Substitutions in an antibody Fv against a RelE/ParE family toxin

The target was a type II toxin-antitoxin system RelE/ParE family toxin from Bacteroidota.

Target sequence (residues cited without a prefix): MSFEVIALRPFQRDLKRLLKKYPSLKKDVATLGAVLERDPFIGKSLGKDCYKVRLSITSKGRGKSGGGRVITHVHVAGDTVHLLALYDKAERDTLSDKELEQLLSWIPA

Starting Fv (heavy chain H: and light chain L:, each numbered sequentially): VH: QVQLQQWGAGLLKPSETLSLTCAVYGGSISGKINSWIRQPPGKGLEWIGEIQRDLSILYNPSLKSRVTMSVDTSKNQFSLKVSSVTAADTAVYFCARIESAVTRTYVWGKGTTVTVSS VL: QSVLTQPPSASGTPGQRVSISCSGSSSNIGGTSVWWYQQLPGTAPKLLIFRNNQRPSGVPDRFSGSKSGTSASLAISGLRSEDEADYYCAATDLNDGAVVFGTGTKVTVL

Predicted complex (target, then binder):
């Protein structure tokens, strides 16, 4: 089974904000989406079926390494990966447990 | 059980276009990931590309200029074309479908041996 | 395209342990999961290891995988004559989404 990748509203808001700085992000996110459909469990586990995944931001400094991060949630029973958050590594290192819990509330029951 | 059946011309001359087709039985082609992978004689596997759940296509960047993949959902088939073939395109070509993304288990076709004559 | 580097061959006698290395980069092995495939002569590849170190149902526990940094390893303990095959690692490259296979290792049972 392949997984469906669904961008939740908090992720969509993050993407709109960051697109102003990084025009390549639509394509960069689409590439990561394709990867996640094939490989839903990539990244560093954060617990609660969530992962922190590296995102290369092509328009950031011409380098591809260390650009962005995406927080995912993998719902195995529903074959779904939810995109919860997107941030620039320079803005923050990771999410707190409280922030993660708030993001998880956006996942449909 | 999903099964793949593949076919196409096995003997080509240089500069011709390779054309292969894969039919999916026991499942729908849409909503799943279906792929082409090749293996030159005595060499390793090379991923050519895949058709995504939404039918968009992702290609191996080193092959992208010569490769076209397509889907016919009405026939439940997907296809590969490789233009301007040379001896380097001689390989066994497999179609494959991801059975489970949890394990990344492929269901493989039996393979088609393609030889490009000199 | 990047490639994952494996030794071209490995050998052992029945009962020995054989290990196969797989070397990649931060954008593939370092950033995603590693799979291992066994390919018997004249057949399509068969999954041995997924998600770095996990075995699918039906794969004997004498096959094990590991990953550290940008490298991975497959180990075959208790080598048997039916283990004579080609072995490939694979990973996804995060930069372009492509699947990258290793160069392959032929295991010979002496």
């Amino acid at each position: 089974m392949s997984f469906e990748v669904i961008a939740l509203r908090p992720f969509q808001r993050d993407l709109k904000r960051l697109l102003k700085k990084y025009p390549s992000l639509k394509k960069d996110v689409a590439t990561l989406g394709a990867v996640l459909e094939r490989d839903p469990f990539i990244g560093k586990s954060l617990g609660k079926d969530c992962y922190k995944v590296r995102l290369s931001i092509t328009s950031k400094g011409r380098g591809k390494s260390g650009g962005g991060r995406v927080i995912t949630h993998v719902h195995v029973a529903g074959d779904t990966v939810h995109l919860l958050a997107l941030y620039d590594k320079a803005e923050r290192d990771t999410l707190s447990d409280k922030e993660l819990e708030q993001l998880l509330s956006w996942i449909p029951a | 059980q999903v099964q793949l059946q593949q076919w196409g011309a096995g003997l080509l001359k240089p500069s011709e276009t390779l054309s292969l087709t894969c039919a999916v039985y026991g499942g729908s082609i849409s909503g799943k990931i279906n792929s082409w992978i090749r293996q030159p004689p005595g060499k390793g596997l090379e991923w050519i590309g895949e058709i995504q759940r939404d039918l968009s296509i992702l290609y191996n960047p080193s092959l992208k200029s010569r490769v076209t993949m397509s889907v016919d959902t009405s026939k439940n088939q997907f296809s590969l074309k490789v233009s301007s073939v040379t001896a380097a395109d001689t390989a066994v070509y497999f179609c494959a479908r991801i059975e489970s993304a949890v394990t990344r288990t492929y269901v493989w076709g039996k393979g088609t041996t393609v030889t490009v004559s000199s | 395209q990047s490639v994952l580097t494996q030794p071209p061959s490995a050998s052992g006698t029945p009962g020995q342990r054989v290990s196969i290395s797989c070397s990649g980069s931060s954008s593939n092995i370092g950033g995603t999961s590693v799979w291992w495939y066994q390919q018997l002569p004249g057949t399509a590849p068969k999954l041995l290891i997924f998600r770095n170190n996990q075995r699918p149902s039906g794969v004997p526990d004498r096959f094990s995988g590991s990953k550290s940094g940008t490298s991975a390893s497959l180990a075959i303990s208790g080598l048997r004559s039916e283990d004579e095959a080609d072995y490939y690692c694979a990973a996804t490259d995060l930069n372009d989404g492509a699947v990258v296979f290793g160069t392959g290792t032929k295991v010979t049972v002496l």

All structures and outcomes here came from computational prediction, and real binding may differ.

1. With L:S33N in CDR-L1, predicted affinity was higher than for the starting Fv. Serine had only grazed I42, whereas asparagine rested against D39 in the same target loop and hydrogen-bonded to it. Elsewhere, H:R53 lost its hydrogen bond to the S2 backbone. A somewhat longer polar side chain probably suited this loop, and the candidate became the template, the design on which further substitutions were made.

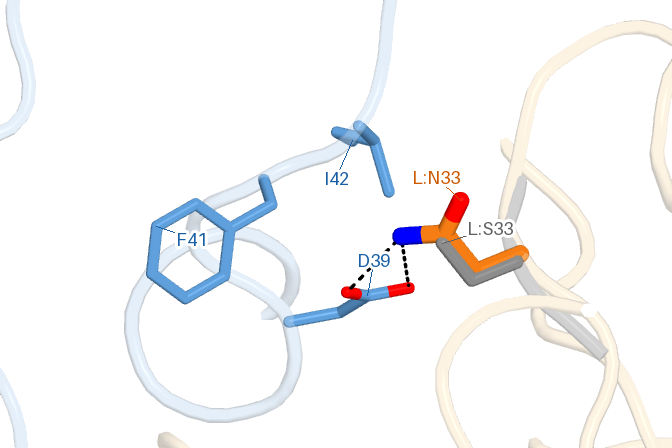
L:S33N is shown with the old side chain gray, the new one orange, and target residues D39, F41 and I42 blue. The close-ups each come from a single predicted structure, whose polar contacts are dashed; some don't hold up in repeat predictions, and the text doesn't count them.

2. L:N95I in CDR-L3 was predicted to be harmless but no improvement, so the template stayed as it was. Isoleucine gave up asparagine's hydrogen bond to S56 and lay against S65 instead. New hydrogen bonds elsewhere, including one from L:N33 to the F41 backbone, may have offset the loss.

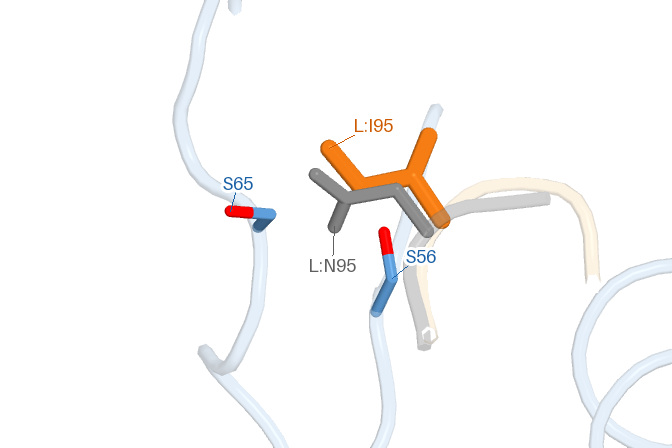
L:N95I is shown beside target residues S56 and S65.

3. A candidate combining H:K32R and H:L58M ranked about level with the template and was set aside. In CDR-H1, arginine leaned on M1 as lysine had. In CDR-H2, methionine skimmed A34 and R38 just as leucine had. Both substitutions largely preserved the existing chemistry.

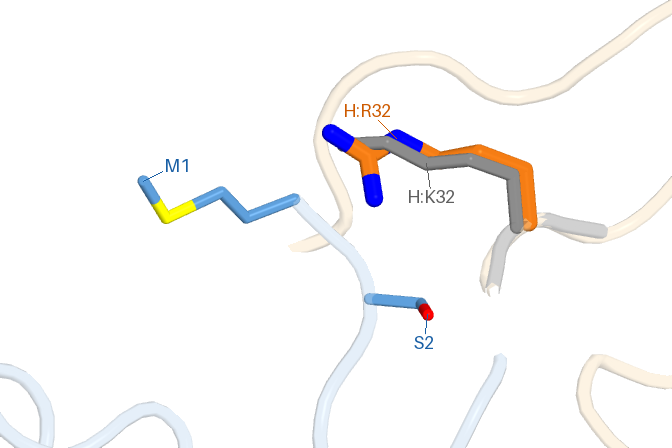
H:K32R appears with target residues M1 and S2.

4. L:G97W in CDR-L3 was predicted to bind far worse and was dropped. The backbone hydrogen bond to R38 survived, and the indole added contacts with I42 and the helical residues T31, L32 and V35. However, H:R53 left F3 and E4 and formed a salt bridge with E37, while L:N33 lost its hydrogen bond to D39. Accommodating so large a ring probably disturbed the rest of the interface.

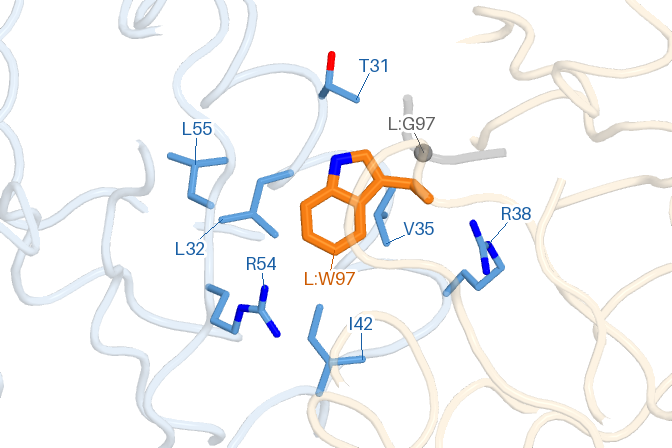
L:G97W is drawn among target residues T31, L32, V35, R38 and I42.

5. Together, H:R53Q in CDR-H2 and H:S100I in CDR-H3 lowered predicted affinity, and neither was kept. Glutamine hydrogen-bonded to the backbone of S2 and F3 but lacked arginine's reach to the acidic E4 and E37. H:S100 had brushed M1, while isoleucine found no lasting partner, and the backbone hydrogen bond between H:A101 and M1 disappeared. Losing the long, positive arginine was a plausible cause, though the two effects could not be separated.

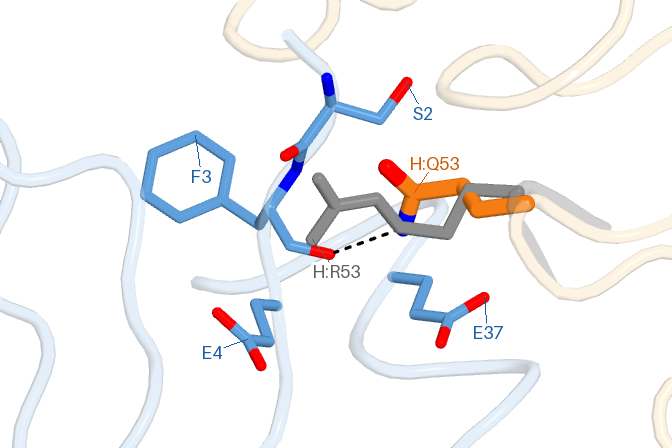
H:R53Q is shown with target residues S2, F3, E4 and E37.

6. L:N33D left predicted affinity about the same, and the template retained asparagine. Aspartate lost the hydrogen bond to D39 and only lightly touched F41 and I42, but L:T92 picked up a hydrogen bond to D39. Either that compensated, or side-chain size mattered more at L:33 than the particular bond.

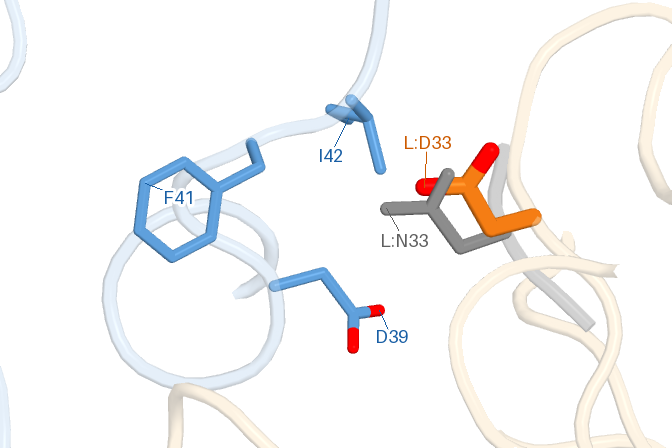
L:N33D appears beside target residues D39, F41 and I42.

7. The candidate carrying H:K32Y and L:T92G was expected to be a stronger binder, and it became the template. Tyrosine kept the contact with M1, offering an aromatic face to the methionine. In CDR-L3, glycine gave up threonine's contact with V35 and hydrogen bond to R38, while H:E50 and H:I98 closed in on R38. Better packing around either M1 or R38 could have been responsible, so neither substitution could be credited alone.

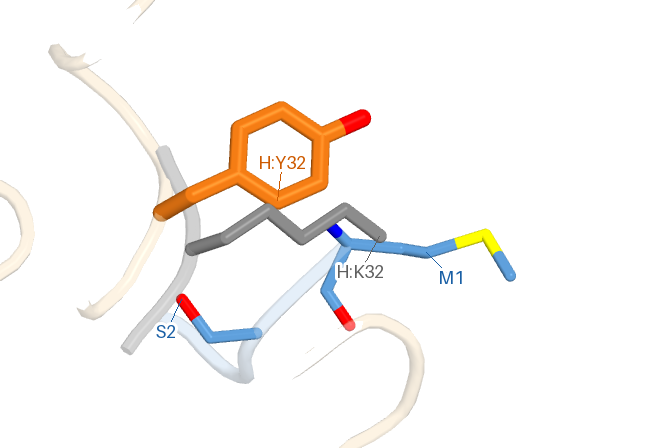
H:K32Y is drawn next to target residues M1 and S2.

8. L:D96S in CDR-L3 made no clear difference to the ranking and was not adopted. Aspartate and serine each had only a glancing contact with T31, suggesting that the charge mattered little. H:A101 regained its backbone hydrogen bond with M1 without evident benefit.

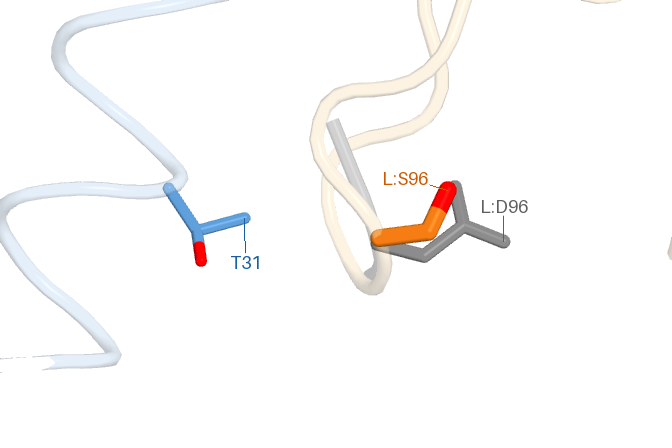
L:D96S is shown near target residue T31.

9. Pairing H:E99L in CDR-H3 with L:D96T was predicted to be harmless, and the template was unchanged. H:E99 had scarcely reached M1, whereas leucine formed a backbone-to-backbone hydrogen bond with it, but H:G31 lost its bond to S2. Threonine, like aspartate, merely skirted T31. The gain and loss may have cancelled.

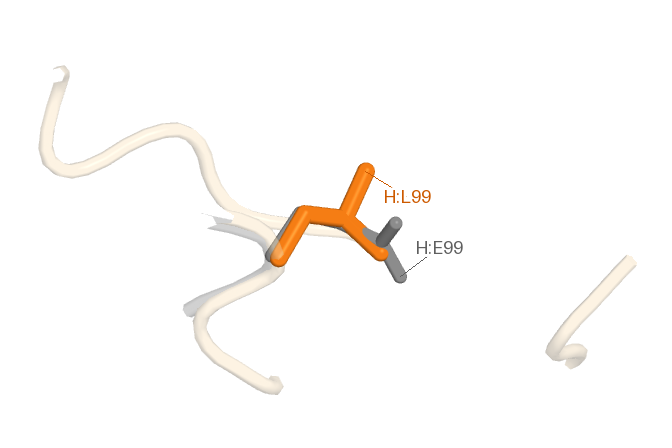
H:E99L is shown with no target residue close enough to draw.

10. With H:L58I, the Fv was predicted to bind about as well as the template, which kept leucine. Isoleucine turned a marginal contact with A34 into a closer one, and H:Q52 also settled against A34. Meanwhile H:R53 lost its packing against F3 and E37, so contacts seemed to be redistributed without a net gain.

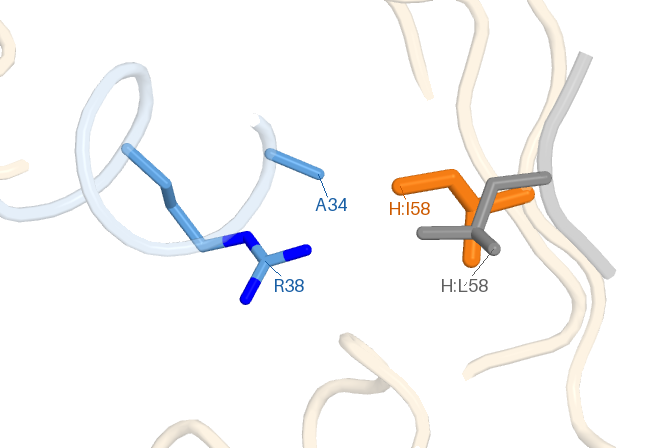
H:L58I appears with target residues A34 and R38.

11. Predicted affinity held steady with L:S26G in CDR-L1, which was not carried forward. Serine had been at the edge of contact with R54, on a target strand, and glycine made a backbone hydrogen bond to it. L:L94 also met V35. These additions apparently counted for little.

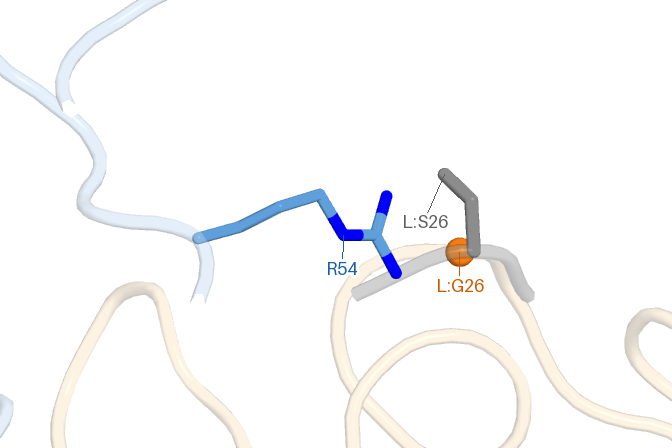
L:S26G is drawn beside target residue R54.

12. H:A101E in CDR-H3 was predicted to be harmful and was discarded. Glutamate lay against F3 as alanine had, but neighbouring H:V102 lost its own contact with F3, and packing loosened between H:E50 and R38 and between H:R53 and E37. The larger side chain probably fitted poorly here, and placing a charge against an aromatic ring may have added to the cost.

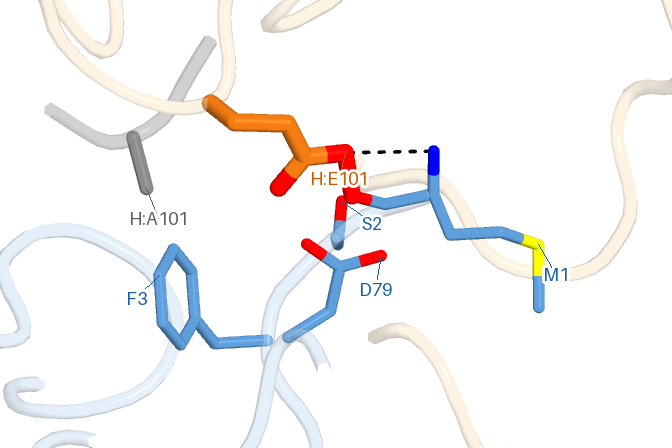
H:A101E is shown with target residues M1, S2, F3 and D79, with the old binder laid onto the new pose.

13. H:R104G, also in CDR-H3, ranked higher and joined the template. The arginine had held its positive charge close to that of R38, whereas glycine made no persistent target contact. H:V102 now reached V76, L:N33 met I42, and H:G31 formed a backbone-to-backbone hydrogen bond with S2, although some packing around R38 and F3 was lost. Relief of charge repulsion was a likely explanation, perhaps aided by a more flexible loop.

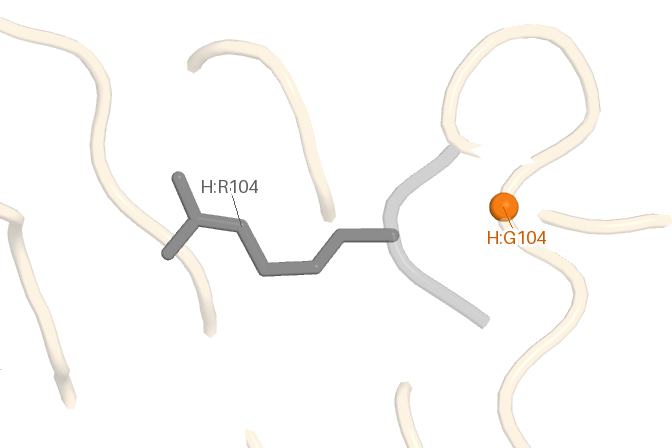
H:R104G is shown with the old binder laid onto the new pose and no target residue near enough to draw.

14. The H:L58F candidate was expected to be neither a stronger nor a weaker binder, so the template stood. Phenylalanine sat against A34, which leucine had only brushed, and H:Q52 gained a hydrogen bond to the A34 backbone. As with isoleucine at this position, closer contact with the helix came with H:R53 easing off F3 and E37.

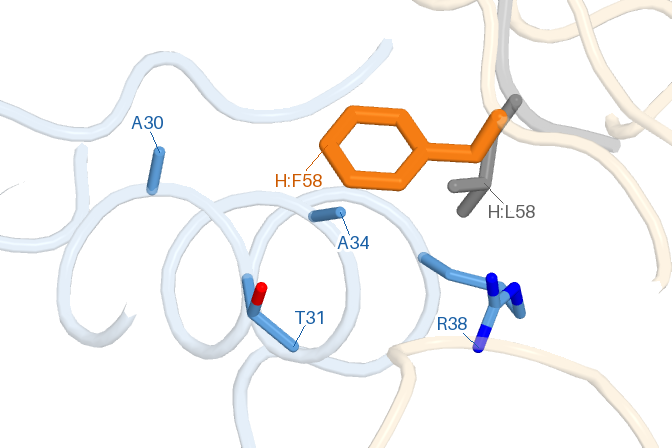
H:L58F appears among target residues A30, T31, A34 and R38.

15. Predicted affinity was far lower when H:A101W was combined with L:R51Y in CDR-L2, and both were rejected. Alanine had lightly touched R38, P40 and F41. Tryptophan pressed against S2, F3, R38 and P40 and hydrogen-bonded to the R38 backbone, while tyrosine added D39 and P40 to arginine's contact with F41. Yet H:V102 lost F3, F41 and V76. One or both rings probably crowded the valine out of its hydrophobic site.

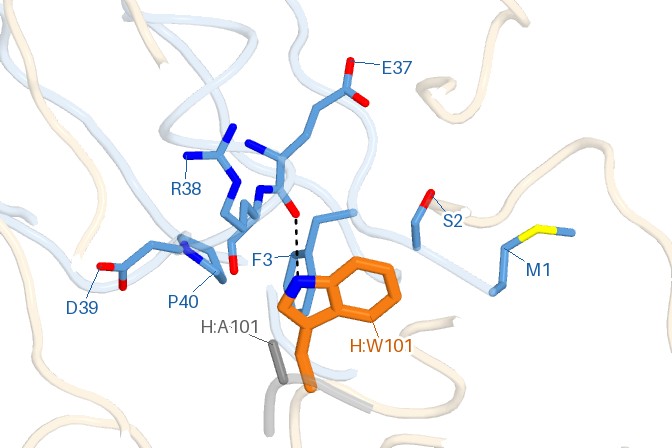
H:A101W is drawn with target residues including S2, F3, R38 and P40.

16. H:Q52M in CDR-H2 together with L:S26D ranked alongside the template and did not replace it. Methionine kept glutamine's contact with A34 and extended to E37. Aspartate lost serine's backbone hydrogen bond to R54 and formed no salt bridge in return, despite the complementary charge. Both positions seemed tolerant, unless opposing effects balanced out.

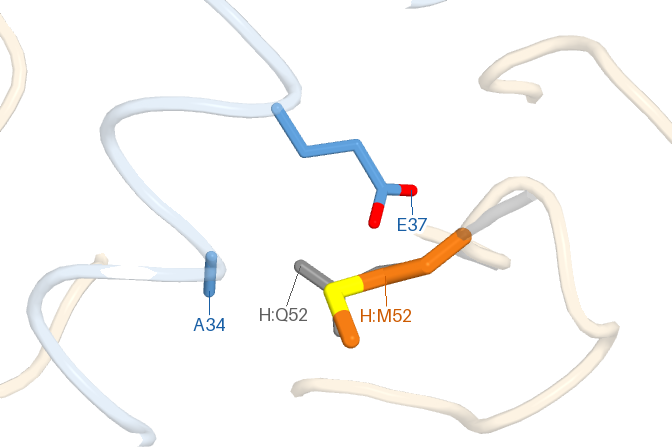
H:Q52M is shown beside target residues A34 and E37.

17. A candidate with H:A101F and, in CDR-L3, L:L94E was predicted to bind much worse and was not retained. Phenylalanine bore directly on R38 and P40, which alanine had only skimmed, and H:V102 lost F41. Glutamate replaced leucine's packing against R54 with a salt bridge. Its share of the outcome was unknown, but the pattern matched the other enlargements of H:A101, pointing to crowding in CDR-H3.

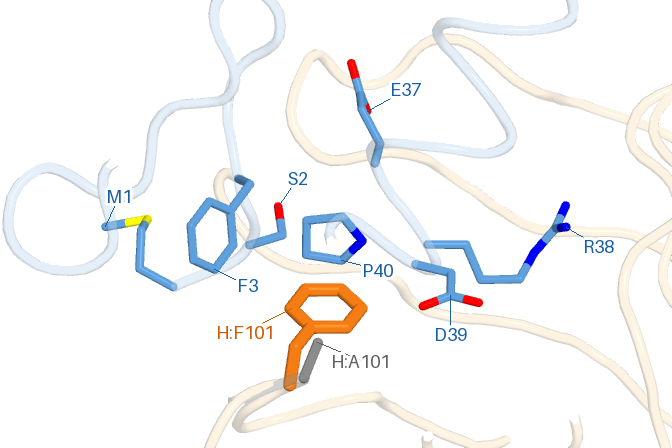
H:A101F appears with target residues including F3, R38, D39 and P40.

18. H:R53V with L:G97P ranked far lower, leaving the template in place. Valine still touched S2 and made a backbone hydrogen bond to E37, but lost arginine's bond to the S2 backbone and its packing against F3, E4 and E37. Proline preserved glycine's backbone hydrogen bond to R38, while L:N33 lost its bond to the F41 backbone. The shortened side chain, a stiffened CDR-L3 or both could have been to blame.

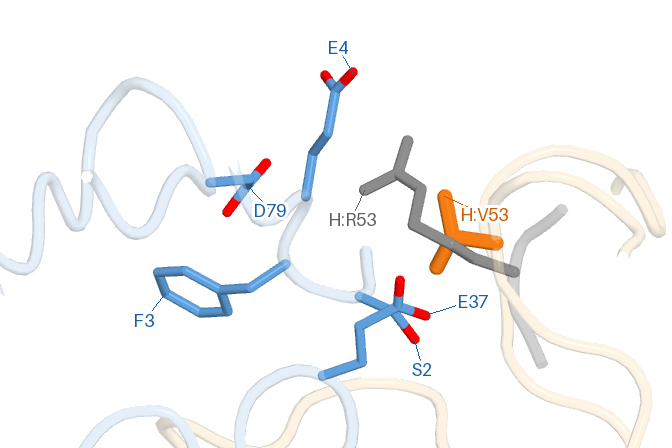
H:R53V is drawn with target residues S2, F3, E4, E37 and D79.

The best design overall was candidate 13, which carried L:S33N, H:K32Y, L:T92G and H:R104G. It ranked far higher than the starting Fv, and its interface was predicted with confidence.

Its sequence was: VH: QVQLQQWGAGLLKPSETLSLTCAVYGGSISGYINSWIRQPPGKGLEWIGEIQRDLSILYNPSLKSRVTMSVDTSKNQFSLKVSSVTAADTAVYFCARIESAVTGTYVWGKGTTVTVSS VL: QSVLTQPPSASGTPGQRVSISCSGSSSNIGGTNVWWYQQLPGTAPKLLIFRNNQRPSGVPDRFSGSKSGTSASLAISGLRSEDEADYYCAAGDLNDGAVVFGTGTKVTVL

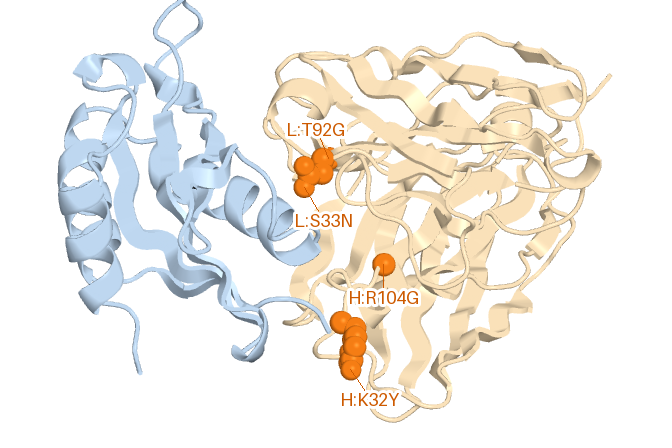
The whole final complex is shown with the target pale blue, the binder pale orange and the side chains that differ from the start as orange spheres.

The predictions favored a binder that engaged the target's N-terminal residues, the helix end at E37 and R38, and the loop from D39 to I42 together. At the N-terminus, the H:G31 backbone bonded to S2, H:Y32 lay against M1, and the long, positive H:R53 spanned S2, F3, E4 and E37. Both candidates that replaced this arginine ranked lower, although each carried another substitution. A compact hydrophobic residue, H:V102, fitted against F3, F41 and V76.

Around R38, the favored arrangement was an acidic partner at H:E50, nonpolar support from H:I33, L:W35 and L:V99, and a backbone hydrogen bond from L:G97, with glycine preferred to a positive arginine at H:104. Beside the D39 loop, asparagine at L:33 did better than serine, and aspartate did about as well as asparagine. H:52, H:58, H:99, L:26, L:95 and L:96 tolerated the substitutions tried but offered no predicted gain.

Above all, the predictions favored keeping H:101 and L:97 small. Large aromatic side chains there added local contacts, but established ones disappeared elsewhere, and every candidate carrying one had far lower predicted affinity.